# Designing an antibody Fv against a RimJ/RimL family N-acetyltransferase

The target is a RimJ/RimL family protein N-acetyltransferase from Thermomonosporaceae.

Target sequence: MGTARGFYPGPMRTLSTARLELRSWEEGFEDDLFRLSSDERMMRFIGDGRPWSRERTAERHQACLRHWEQYGFGWRGIFDRGDFAGVAALNRLGTKVPGIEEDAIEIGWWVAPEAWGRGLATETALALRDDAFGELGAQRLAARYQPGNEASGRIMVKIGMRAYGDTVGTAGEPVRVCELRRADWEALRP

Starting Fv, numbered sequentially along each chain: VH: EVQLVQSGAEVKKPGASVKVSCKASGYNLLIFFMHWVRQAPGQGLEWIGYILADNGIKTYRRKFQGRVTMTADTSTSTVYMELSSLRSEDTAVYYCAREGDSAFAFDYWGQGTLVTVSS VL: DVQVTQSPSSLSASVGDRVTITCRSSQSIYKNNNIDYLSWYLHKPGKAPQLLIYEASKRFSGVPDRFSGSGSGTDFTLTISSLQPEDFATYYCQQYSHDTFTFGQGTKVEIK

Co-folded model of the target and the binder:
Amino acid sequence: MGTARGFYPGPMRTLSTARLELRSWEEGFEDDLFRLSSDERMMRFIGDGRPWSRERTAERHQACLRHWEQYGFGWRGIFDRGDFAGVAALNRLGTKVPGIEEDAIEIGWWVAPEAWGRGLATETALALRDDAFGELGAQRLAARYQPGNEASGRIMVKIGMRAYGDTVGTAGEPVRVCELRRADWEALRP
Amino acid sequence: EVQLVQSGAEVKKPGASVKVSCKASGYNLLIFFMHWVRQAPGQGLEWIGYILADNGIKTYRRKFQGRVTMTADTSTSTVYMELSSLRSEDTAVYYCAREGDSAFAFDYWGQGTLVTVSS
Amino acid sequence: DVQVTQSPSSLSASVGDRVTITCRSSQSIYKNNNIDYLSWYLHKPGKAPQLLIYEASKRFSGVPDRFSGSGSGTDFTLTISSLQPEDFATYYCQQYSHDTFTFGQGTKVEIK
């Protein structure tokens, strides 16, 4: 960042949906993240399925801040009428999926258990998809989910993704991969 | 309130096709899967397939592959199911059903359309 | 592949009775930490089916609390704690597995 923080040209903007604000990750989100990452219900289908320690949460929090600094986009906090309701994730895919380019954008979402059943994950996913292709110029999105979390896979289908293949997560867990190419996203537009 | 209103009863001869409509109101048709389910006389419910209106993604039960076509007209909020090469066994009440926010469950159903296939 | 069998096929009951209907899936999809996508519906002749229970045990909005669902894996139960006149109908369970939606054959609940 140069000498003028308020002059940062890029996607440091809040995304809005019908009910939600998706705010760029901030220093103040660590405790909100910990509330999610320490909840067994939230973490059931993430990594090894165990809640995170505060130290592991702090590491993820710092990684979120670094991703924004490095790439000008990243994870966002989901806010429902001012209350933190989850995480809206866009990030560089990196080496996570063999066969997909490392600069592809990975899409994901964590909705707080108290807010489940209200369609917020789908609403978030649509906003993130359109931001990734429209504003960020993505050529391909990838998403990952554990096979037992079929509701998450259902949302991927809702936003136009298709099955790509299977891989293994860092904790050795089975992972299914979905993708969406720009050309297919453009074909969704009425 | 969510409503699904289907087209009226049809009488068809074997070998013909039938196209049943389902007009949706009270929600955003684009982001909810629409399913079709039928019930033949004296039989239980039988799932046929689904369509997502936004992107035209669809899945048909293997039994119906090649004979069923599902389409959507987003400007009229209407989903269609066309079944071809009709046989007497296709006589049934055909329902459209919305898959709601509770994934893999059908929360609202149309009133049903009786399709009778007879010579 | 997955078959869903209901029991009994029919039963006779009086208003106020407790009614229990079972649904058995031919296989469980418990590989890792699965959710049971098993639903129950009420269906009267000439009317559309109505969702009662989803995810095995969750009551759909507006469904009276006399309806409850239980079970996991391959065995599921719908219970009506005190049968009402409007509850005489055919009940279907429905499971989702492997991109396929499967209904049980139905259980007819008739007035005694």
């Amino acid at each position: 960042m140069g000498t003028a923080r308020g002059f940062y040209p890029g996607p440091m903007r809040t995304l809005s949906t019908a009910r939600l604000e998706l705010r760029s990750w901030e220093e103040g989100f660590e405790d909100d993240l910990f509330r999610l990452s320490s909840d067994e219900r939230m973490m059931r289908f993430i990594g090894d399925g165990r809640p995170w320690s505060r130290e592991r949460t702090a590491e993820r929090h710092q990684a979120c801040l670094r991703h924004w600094e490095q790439y000008g986009f990243g994870w966002r906090g989901i806010f429902d009428r001012g209350d933190f309701a989850g995480v809206a994730a866009l990030n560089r895919l990196g080496t996570k999926v063999p066969g997909i380019e490392e600069d592809a954008i990975e899409i994901g979402w964590w909705v707080a258990p108290e807010a489940w059943g209200r369609g917020l994950a789908t609403e978030t996913a649509l906003a993130l998809r359109d931001d990734a292709f429209g504003e960020l110029g993505a050529q391909r999105l990838a998403a990952r989910y554990q096979p037992g979390n079929e509701a998450s896979g259902r949302i991927m289908v809702k936003i136009g993704m298709r099955a790509y293949g299977d891989t293994v997560g860092t904790a050795g867990e089975p992972v299914r991969v979905c993708e969406l190419r720009r050309a297919d996203w453009e074909a969704l537009r009425p | 309130e969510v409503q699904l209103v289907q087209s009226g009863a049809e009488v068809k001869k074997p070998g013909a096709s039938v196209k049943v409509s389902c007009k949706a109101s009270g929600y955003n048709l684009l982001i909810f899967f629409m399913h079709w389910v039928r019930q033949a006389p004296g039989q239980g419910l039988e799932w046929i397939g689904y369509i997502l209106a936004d992107n035209g993604i669809k899945t048909y039960r293997r039994k119906f592959q090649g004979r069923v076509t599902m389409t959507a007209d987003t400007s009229t909020s209407t989903v269609y199911m066309e079944l071809s090469s009709l046989r007497s066994e296709d006589t049934a009440v055909y329902y459209c059903a919305r898959e709601g926010d509770s994934a893999f469950a059908f929360d609202y159903w149309g009133q049903g359309t009786l399709v009778t296939v007879s010579s | 592949d997955v078959q869903v069998t209901q029991s009994p096929s029919s039963l006779s009951a009086s208003v106020g009775d407790r009614v229990t209907i079972t649904c058995r899936s031919s296989q469980s999809i418990y590989k890792n930490n699965n959710i049971d996508y098993l639903s129950w519906y009420l269906h009267k002749p000439g009317k559309a089916p109505q969702l009662l229970i989803y995810e095995a045990s969750k009551r759909f909005s507006g469904v009276p609390d006399r309806f409850s669902g239980s079970g996991s894996g391959t065995d599921f139960t719908l219970t009506i704690s005190s049968l009402q006149p409007e509850d005489f109908a055919t009940y279907y369970c429905q499971q989702y597995s492997h991109d396929t939606f499967t209904f049980g054959q139905g259980t007819k609940v008739e007035i005694k």

All structures and binding outcomes here are computed predictions, with no measurements behind them.

## Candidate 1

Problem: Does binding survive changing heavy-chain isoleucine 31 to tryptophan and light-chain asparagine 33 to phenylalanine?

Solution: No, it is predicted to weaken greatly, so the starting design stays. Heavy-chain Ile31 lies against target Leu126, whereas tryptophan meets target Arg19, Thr122 and Glu123. Light-chain Phe33 gives up asparagine's hydrogen bonds with target Arg44 and rests on Phe45, Pro147 and Gly148. Heavy-chain Phe33 also loses target Val157. The larger rings may shift the binder, but neither can be blamed alone.

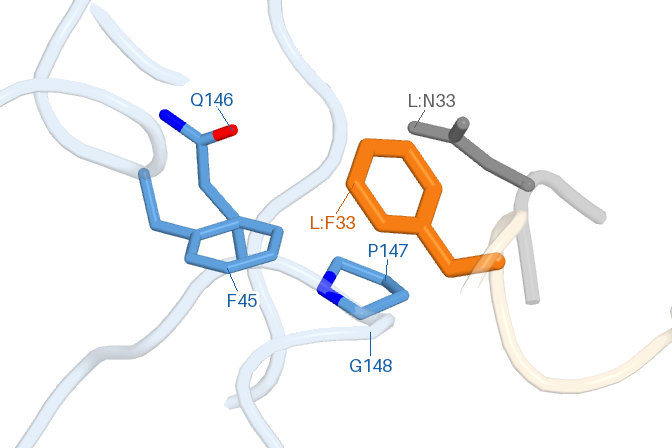
Light-chain asparagine 33 to phenylalanine near target Phe45, Pro147 and Gly148, with the old binder overlaid on the new pose (old side chain gray, new orange, target blue). These views use one predicted model apiece and draw its polar contacts as dashes; the text follows the consensus of the predictions, so the two can differ.

## Candidate 2

Problem: Is the effect of heavy-chain phenylalanine 33 to glutamine on affinity enhancing, neutral or detrimental?

Solution: Strongly detrimental, by prediction. In the starting design, this CDR-H1 ring nestles against Arg154, Val157 and Lys158 on a target helix. Glutamine yields no reliable pose, perhaps because a flexible, polar side chain covers valine and the hydrocarbon stems of arginine and lysine poorly.

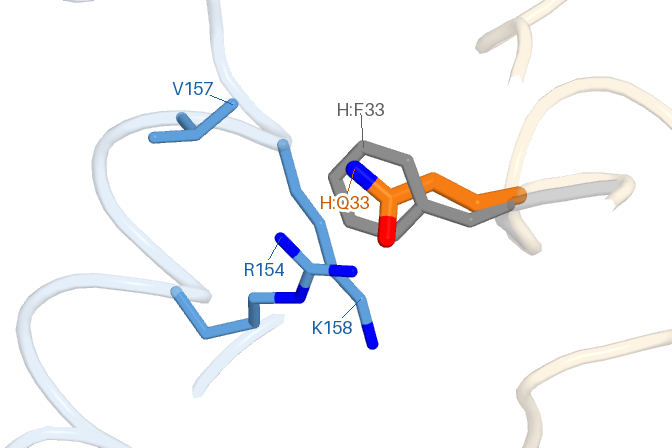
Heavy-chain phenylalanine 33 to glutamine, overlaid on the earlier pose beside target Arg154, Val157 and Lys158.

## Candidate 3

Problem: What do you predict for complex formation after changing heavy-chain phenylalanine 33 to tyrosine?

Solution: It is predicted to be strongly disfavored relative to the starting design. Tyrosine keeps the ring and adds only a hydroxyl, yet the binder again cannot be placed with confidence. Aromatic character alone seems insufficient: the site by target Val157 may lack room or a hydrogen-bond partner for a polar tip.

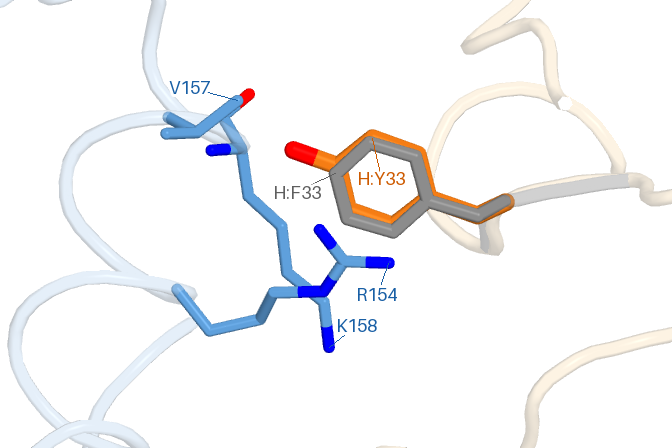
Heavy-chain phenylalanine 33 to tyrosine, overlaid on the earlier pose beside target Arg154, Val157 and Lys158.

## Candidate 4

Problem: What consequence do heavy-chain glutamate 99 to valine and light-chain asparagine 34 to glutamine have for binding?

Solution: Predicted binding becomes much weaker, and the starting design stands. Heavy-chain Glu99 in CDR-H3 forms a salt bridge with target Arg154, while the backbone of light-chain Asn34 hydrogen-bonds to target Arg44. The candidate has no trustworthy pose. Losing the charge is a plausible cause, although the glutamine may contribute.

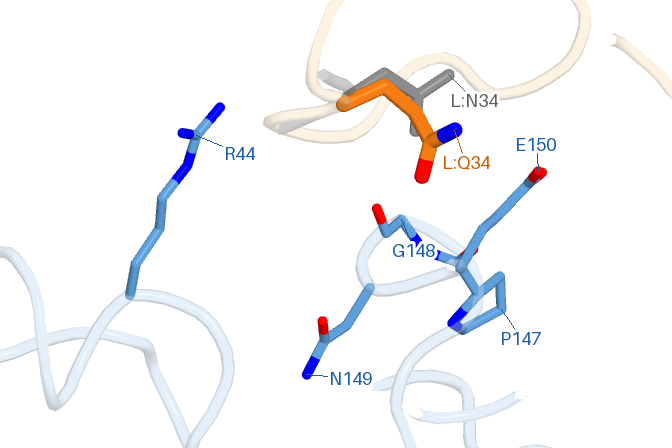
Light-chain asparagine 34 to glutamine, overlaid on the earlier pose near target Arg44 and Pro147 through Glu150.

## Candidate 5

Problem: Does binding survive changing heavy-chain alanine 103 to proline and light-chain asparagine 33 to serine?

Solution: Yes, and it is predicted to improve, making this the best design so far. Heavy-chain Ala103 contacts target Arg154, and proline extends that contact to Glu150 and Ala151, possibly also stiffening CDR-H3. Heavy-chain Ile31 gains packing against target Gly119 and Thr122, and its backbone bonds to target Lys158.

Light-chain Ser33 loses asparagine's hydrogen bonds with target Arg44 and only grazes Gly148, so those bonds appear dispensable here. Both substitutions carry forward, their separate contributions unknown.

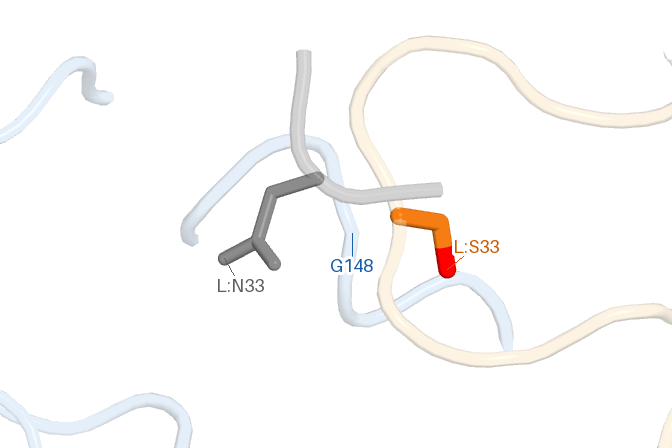
Light-chain asparagine 33 to serine near target Gly148, with the old binder overlaid on the new pose.

## Candidate 6

Problem: Are heavy-chain phenylalanine 104 to tyrosine, light-chain asparagine 34 to tyrosine and light-chain phenylalanine 101 to arginine together enhancing, neutral or detrimental?

Solution: Detrimental to predicted affinity, so candidate 5 stays. Heavy-chain Tyr104 keeps the packing against target Glu150 and Arg154 and adds a hydrogen bond to Glu150. However, light-chain Tyr34 loses the backbone bond to target Arg44, and light-chain Arg101 brings a positive charge close to target Arg154. That loss or the repulsion may outweigh the new bond.

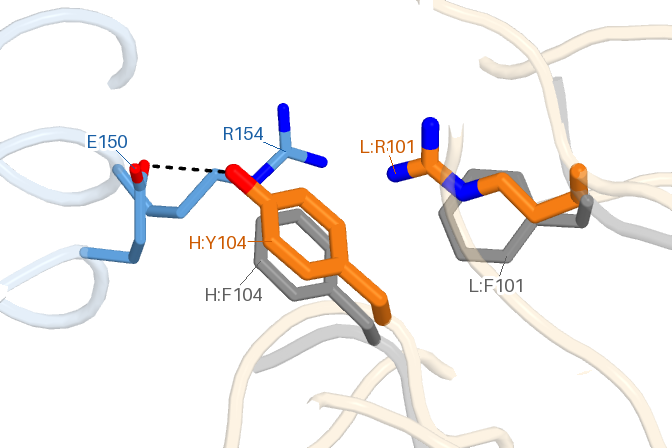
Heavy-chain phenylalanine 104 to tyrosine and light-chain phenylalanine 101 to arginine, beside target Glu150 and Arg154.

## Candidate 7

Problem: What do you predict for complex formation with three heavy-chain substitutions: phenylalanine 32 to leucine, proline 103 to histidine and phenylalanine 104 to leucine?

Solution: It is predicted to be strongly disfavored relative to candidate 5. Heavy-chain Leu32 loses the ring's contact with target Gly119, and His103 finds no stable partner where proline meets target Glu150, Ala151 and Arg154. Heavy-chain Leu104 retains its predecessor's partners.

Meanwhile, heavy-chain Asp101 trades its bonds to the backbone of target Gly117 and Arg118 for a hydrogen bond to Thr122 and a salt bridge with Lys158. These new contacts apparently cannot make up for the lost fit.

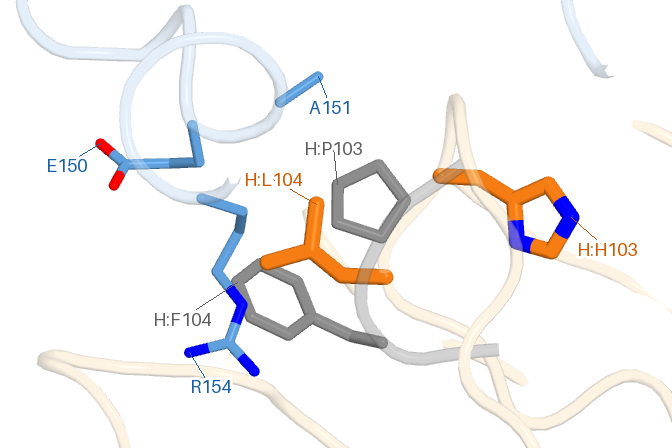
Heavy-chain phenylalanine 104 to leucine and proline 103 to histidine, beside target Glu150, Ala151 and Arg154.

## Candidate 8

Problem: What consequence does heavy-chain glutamate 99 to aspartate have for binding?

Solution: Computed binding becomes far weaker than for candidate 5, and no dependable pose emerges. Aspartate keeps the charge but is one methylene shorter, so it may fall short of target Arg154. Together with candidate 4, this suggests that the salt bridge needs both charge and reach.

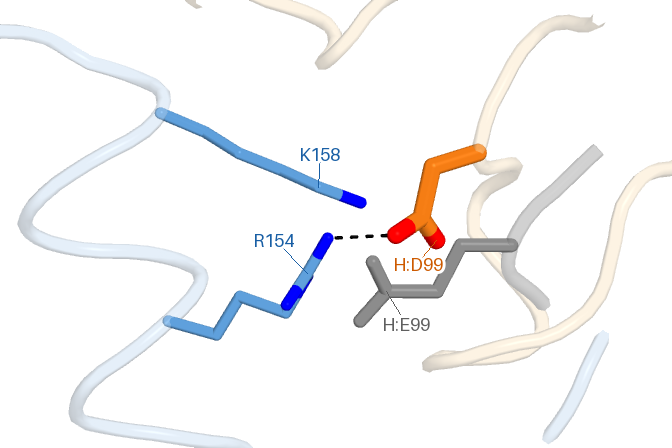
Heavy-chain glutamate 99 to aspartate, with target Arg154 and Lys158.

## Candidate 9

Problem: Does binding survive changing heavy-chain aspartate 101 to glutamate?

Solution: Yes, and modelled binding improves, giving a new best design so far. In CDR-H3, aspartate hydrogen-bonds to the backbone of target Gly117, Arg118 and Gly119, a loop whose amide groups should suit a carboxylate. Glutamate keeps the glycine bonds but drops the one to Arg118, while light-chain Tyr37 gains a bond to the backbone of target Glu150. This exchange does not clearly explain the improvement.

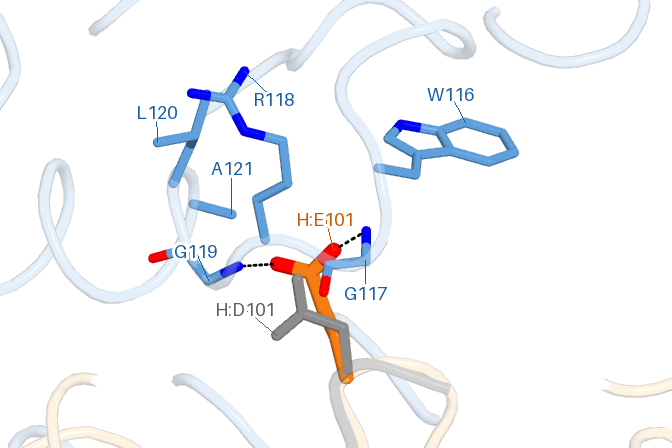
Heavy-chain aspartate 101 to glutamate, beside target Trp116 through Ala121.

## Candidate 10

Problem: Is the effect of light-chain serine 97 to tyrosine on affinity enhancing, neutral or detrimental?

Solution: About neutral in the prediction, so candidate 9 stays. Neither residue holds a lasting contact with the target from this CDR-L3 position. Elsewhere, heavy-chain Tyr50 loses its contact with target Arg154 and heavy-chain Pro103 its contact with target Glu150, without evident cost.

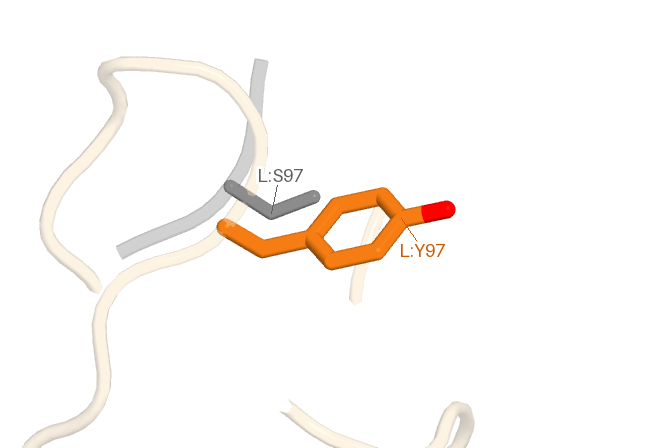
Light-chain serine 97 to tyrosine, with no target residue near enough to draw.

## Candidate 11

Problem: What do you predict for complex formation with heavy-chain leucine 52 to phenylalanine, light-chain asparagine 32 to aspartate and light-chain asparagine 34 to valine?

Solution: It is predicted to be favored, and all three join the best design so far. In CDR-H2, Phe52 lies against target Lys158 as leucine does, and light-chain residue 32 only brushes target Pro147 in either form. Light-chain Asn34, by now just skimming target Arg44 and Phe45, gives way to a valine that packs against both. Heavy-chain Phe33 also picks up target Val157. Better nonpolar packing may explain the gain, though no substitution is tested alone.

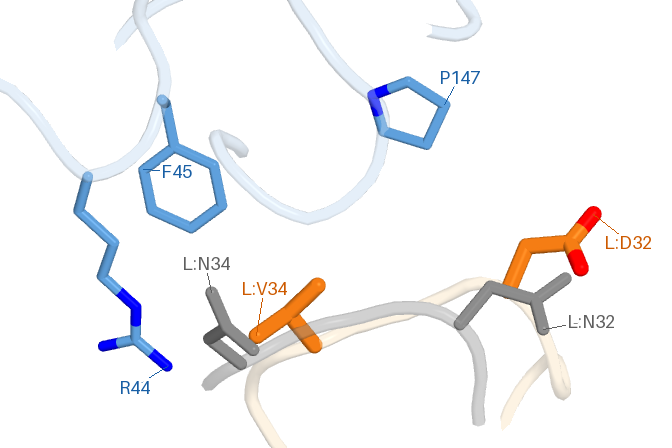
Light-chain asparagine 34 to valine and asparagine 32 to aspartate, near target Arg44, Phe45 and Pro147.

## Candidate 12

Problem: What consequence do heavy-chain phenylalanine 52 to aspartate, heavy-chain proline 103 to valine and light-chain isoleucine 35 to glutamate have for binding?

Solution: Binding is expected to become much weaker, so candidate 11 stays. Salt bridges appear from heavy-chain Asp52 to target Lys158 and from heavy-chain Asp54 to target Arg129. Yet heavy-chain Val103 lacks proline's contact with target Glu150, light-chain Glu35 abandons isoleucine's packing against target Phe45, and heavy-chain Asn55 loses its bond to the backbone of target Lys158. The added charge pairs seem a poor trade for close fit.

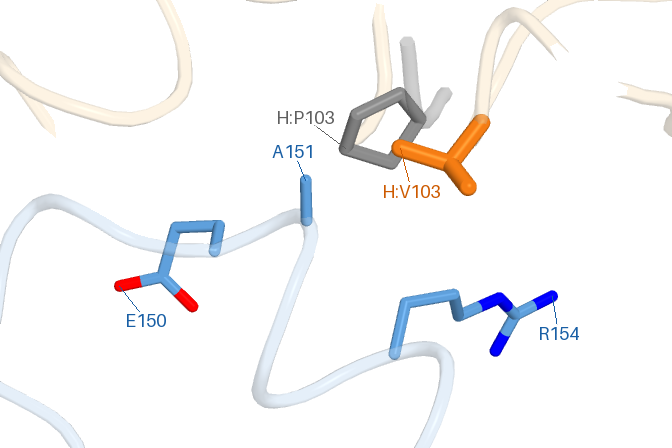
Heavy-chain proline 103 to valine, beside target Glu150, Ala151 and Arg154.

## Candidate 13

Problem: Does binding survive changing heavy-chain glutamate 101 back to aspartate?

Solution: Yes, predicted binding is essentially intact, and candidate 11 is kept with its glutamate. Aspartate restores the bond to the backbone of target Arg118 and retains those to Gly117 and Gly119. The advantage of glutamate in candidate 9 may therefore depend on the surrounding sequence.

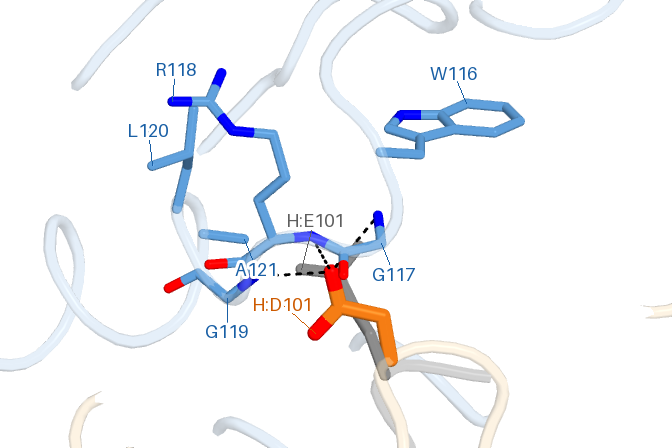
Heavy-chain glutamate 101 to aspartate, beside target Trp116 through Ala121.

## Candidate 14

Problem: Are light-chain tyrosine 30 to lysine and light-chain lysine 58 to asparagine together enhancing, neutral or detrimental?

Solution: Roughly neutral for predicted affinity, and neither is adopted. These CDR-L1 and CDR-L2 positions make no persistent target contact before or after, which probably explains their tolerance. Light-chain Tyr37 loses a bond to the backbone of target Gly148 with little apparent effect.

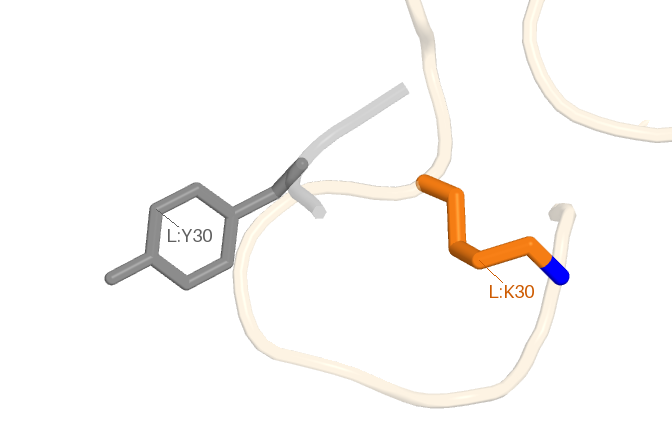
Light-chain tyrosine 30 to lysine, with the old binder overlaid on the new pose and no target residue near enough to draw.

## What the target wants from a binder

Candidate 11 is the best design overall, predicted to bind far better than the start, with a confidently modelled interface. Its substitutions give it heavy-chain Phe52, Glu101 and Pro103, and light-chain Asp32, Ser33 and Val34.

Final design: VH: EVQLVQSGAEVKKPGASVKVSCKASGYNLLIFFMHWVRQAPGQGLEWIGYIFADNGIKTYRRKFQGRVTMTADTSTSTVYMELSSLRSEDTAVYYCAREGESPFAFDYWGQGTLVTVSS VL: DVQVTQSPSSLSASVGDRVTITCRSSQSIYKDSVIDYLSWYLHKPGKAPQLLIYEASKRFSGVPDRFSGSGSGTDFTLTISSLQPEDFATYYCQQYSHDTFTFGQGTKVEIK

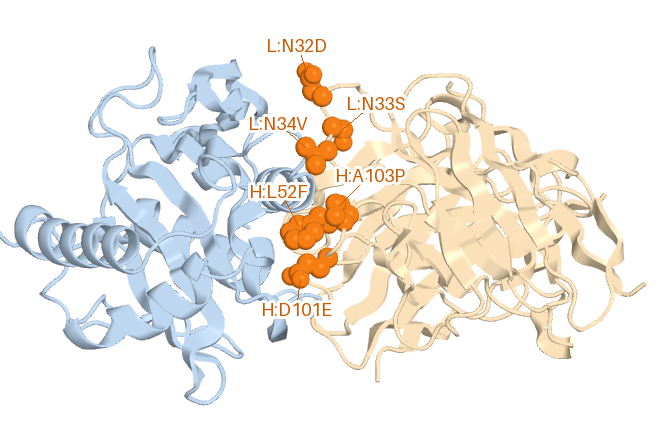
The final complex, with the target pale blue, the binder pale orange and side chains that differ from the start as orange spheres.

The predictions favor a close fit along the target helix from Glu150 to Lys158. The clearest preferences are heavy-chain Glu99, long enough to pair with target Arg154, and heavy-chain Phe33, a ring without a polar tip. Heavy-chain Tyr50, Phe52, Pro103 and Phe104 supply the surrounding packing, although their individual worth is untested. Heavy-chain Asn55 and light-chain Tyr37 add hydrogen bonds to the target backbone.

At the target's Gly117 to Gly119 loop, the favored designs place an acid at heavy-chain 101, with either length serving in the final sequence, and nonpolar heavy-chain Ile31 and Phe32 alongside. At target Phe45, the best design offers the branched, nonpolar light-chain Val34 and Ile35.

The predictions argue against shortening heavy-chain Glu99 or adding polarity to heavy-chain Phe33. More tentatively, since these substitutions come in groups, they discourage a positive charge beside target Arg154, an acid facing target Phe45, bulky rings at heavy-chain 31 and light-chain 33, and replacing heavy-chain Pro103.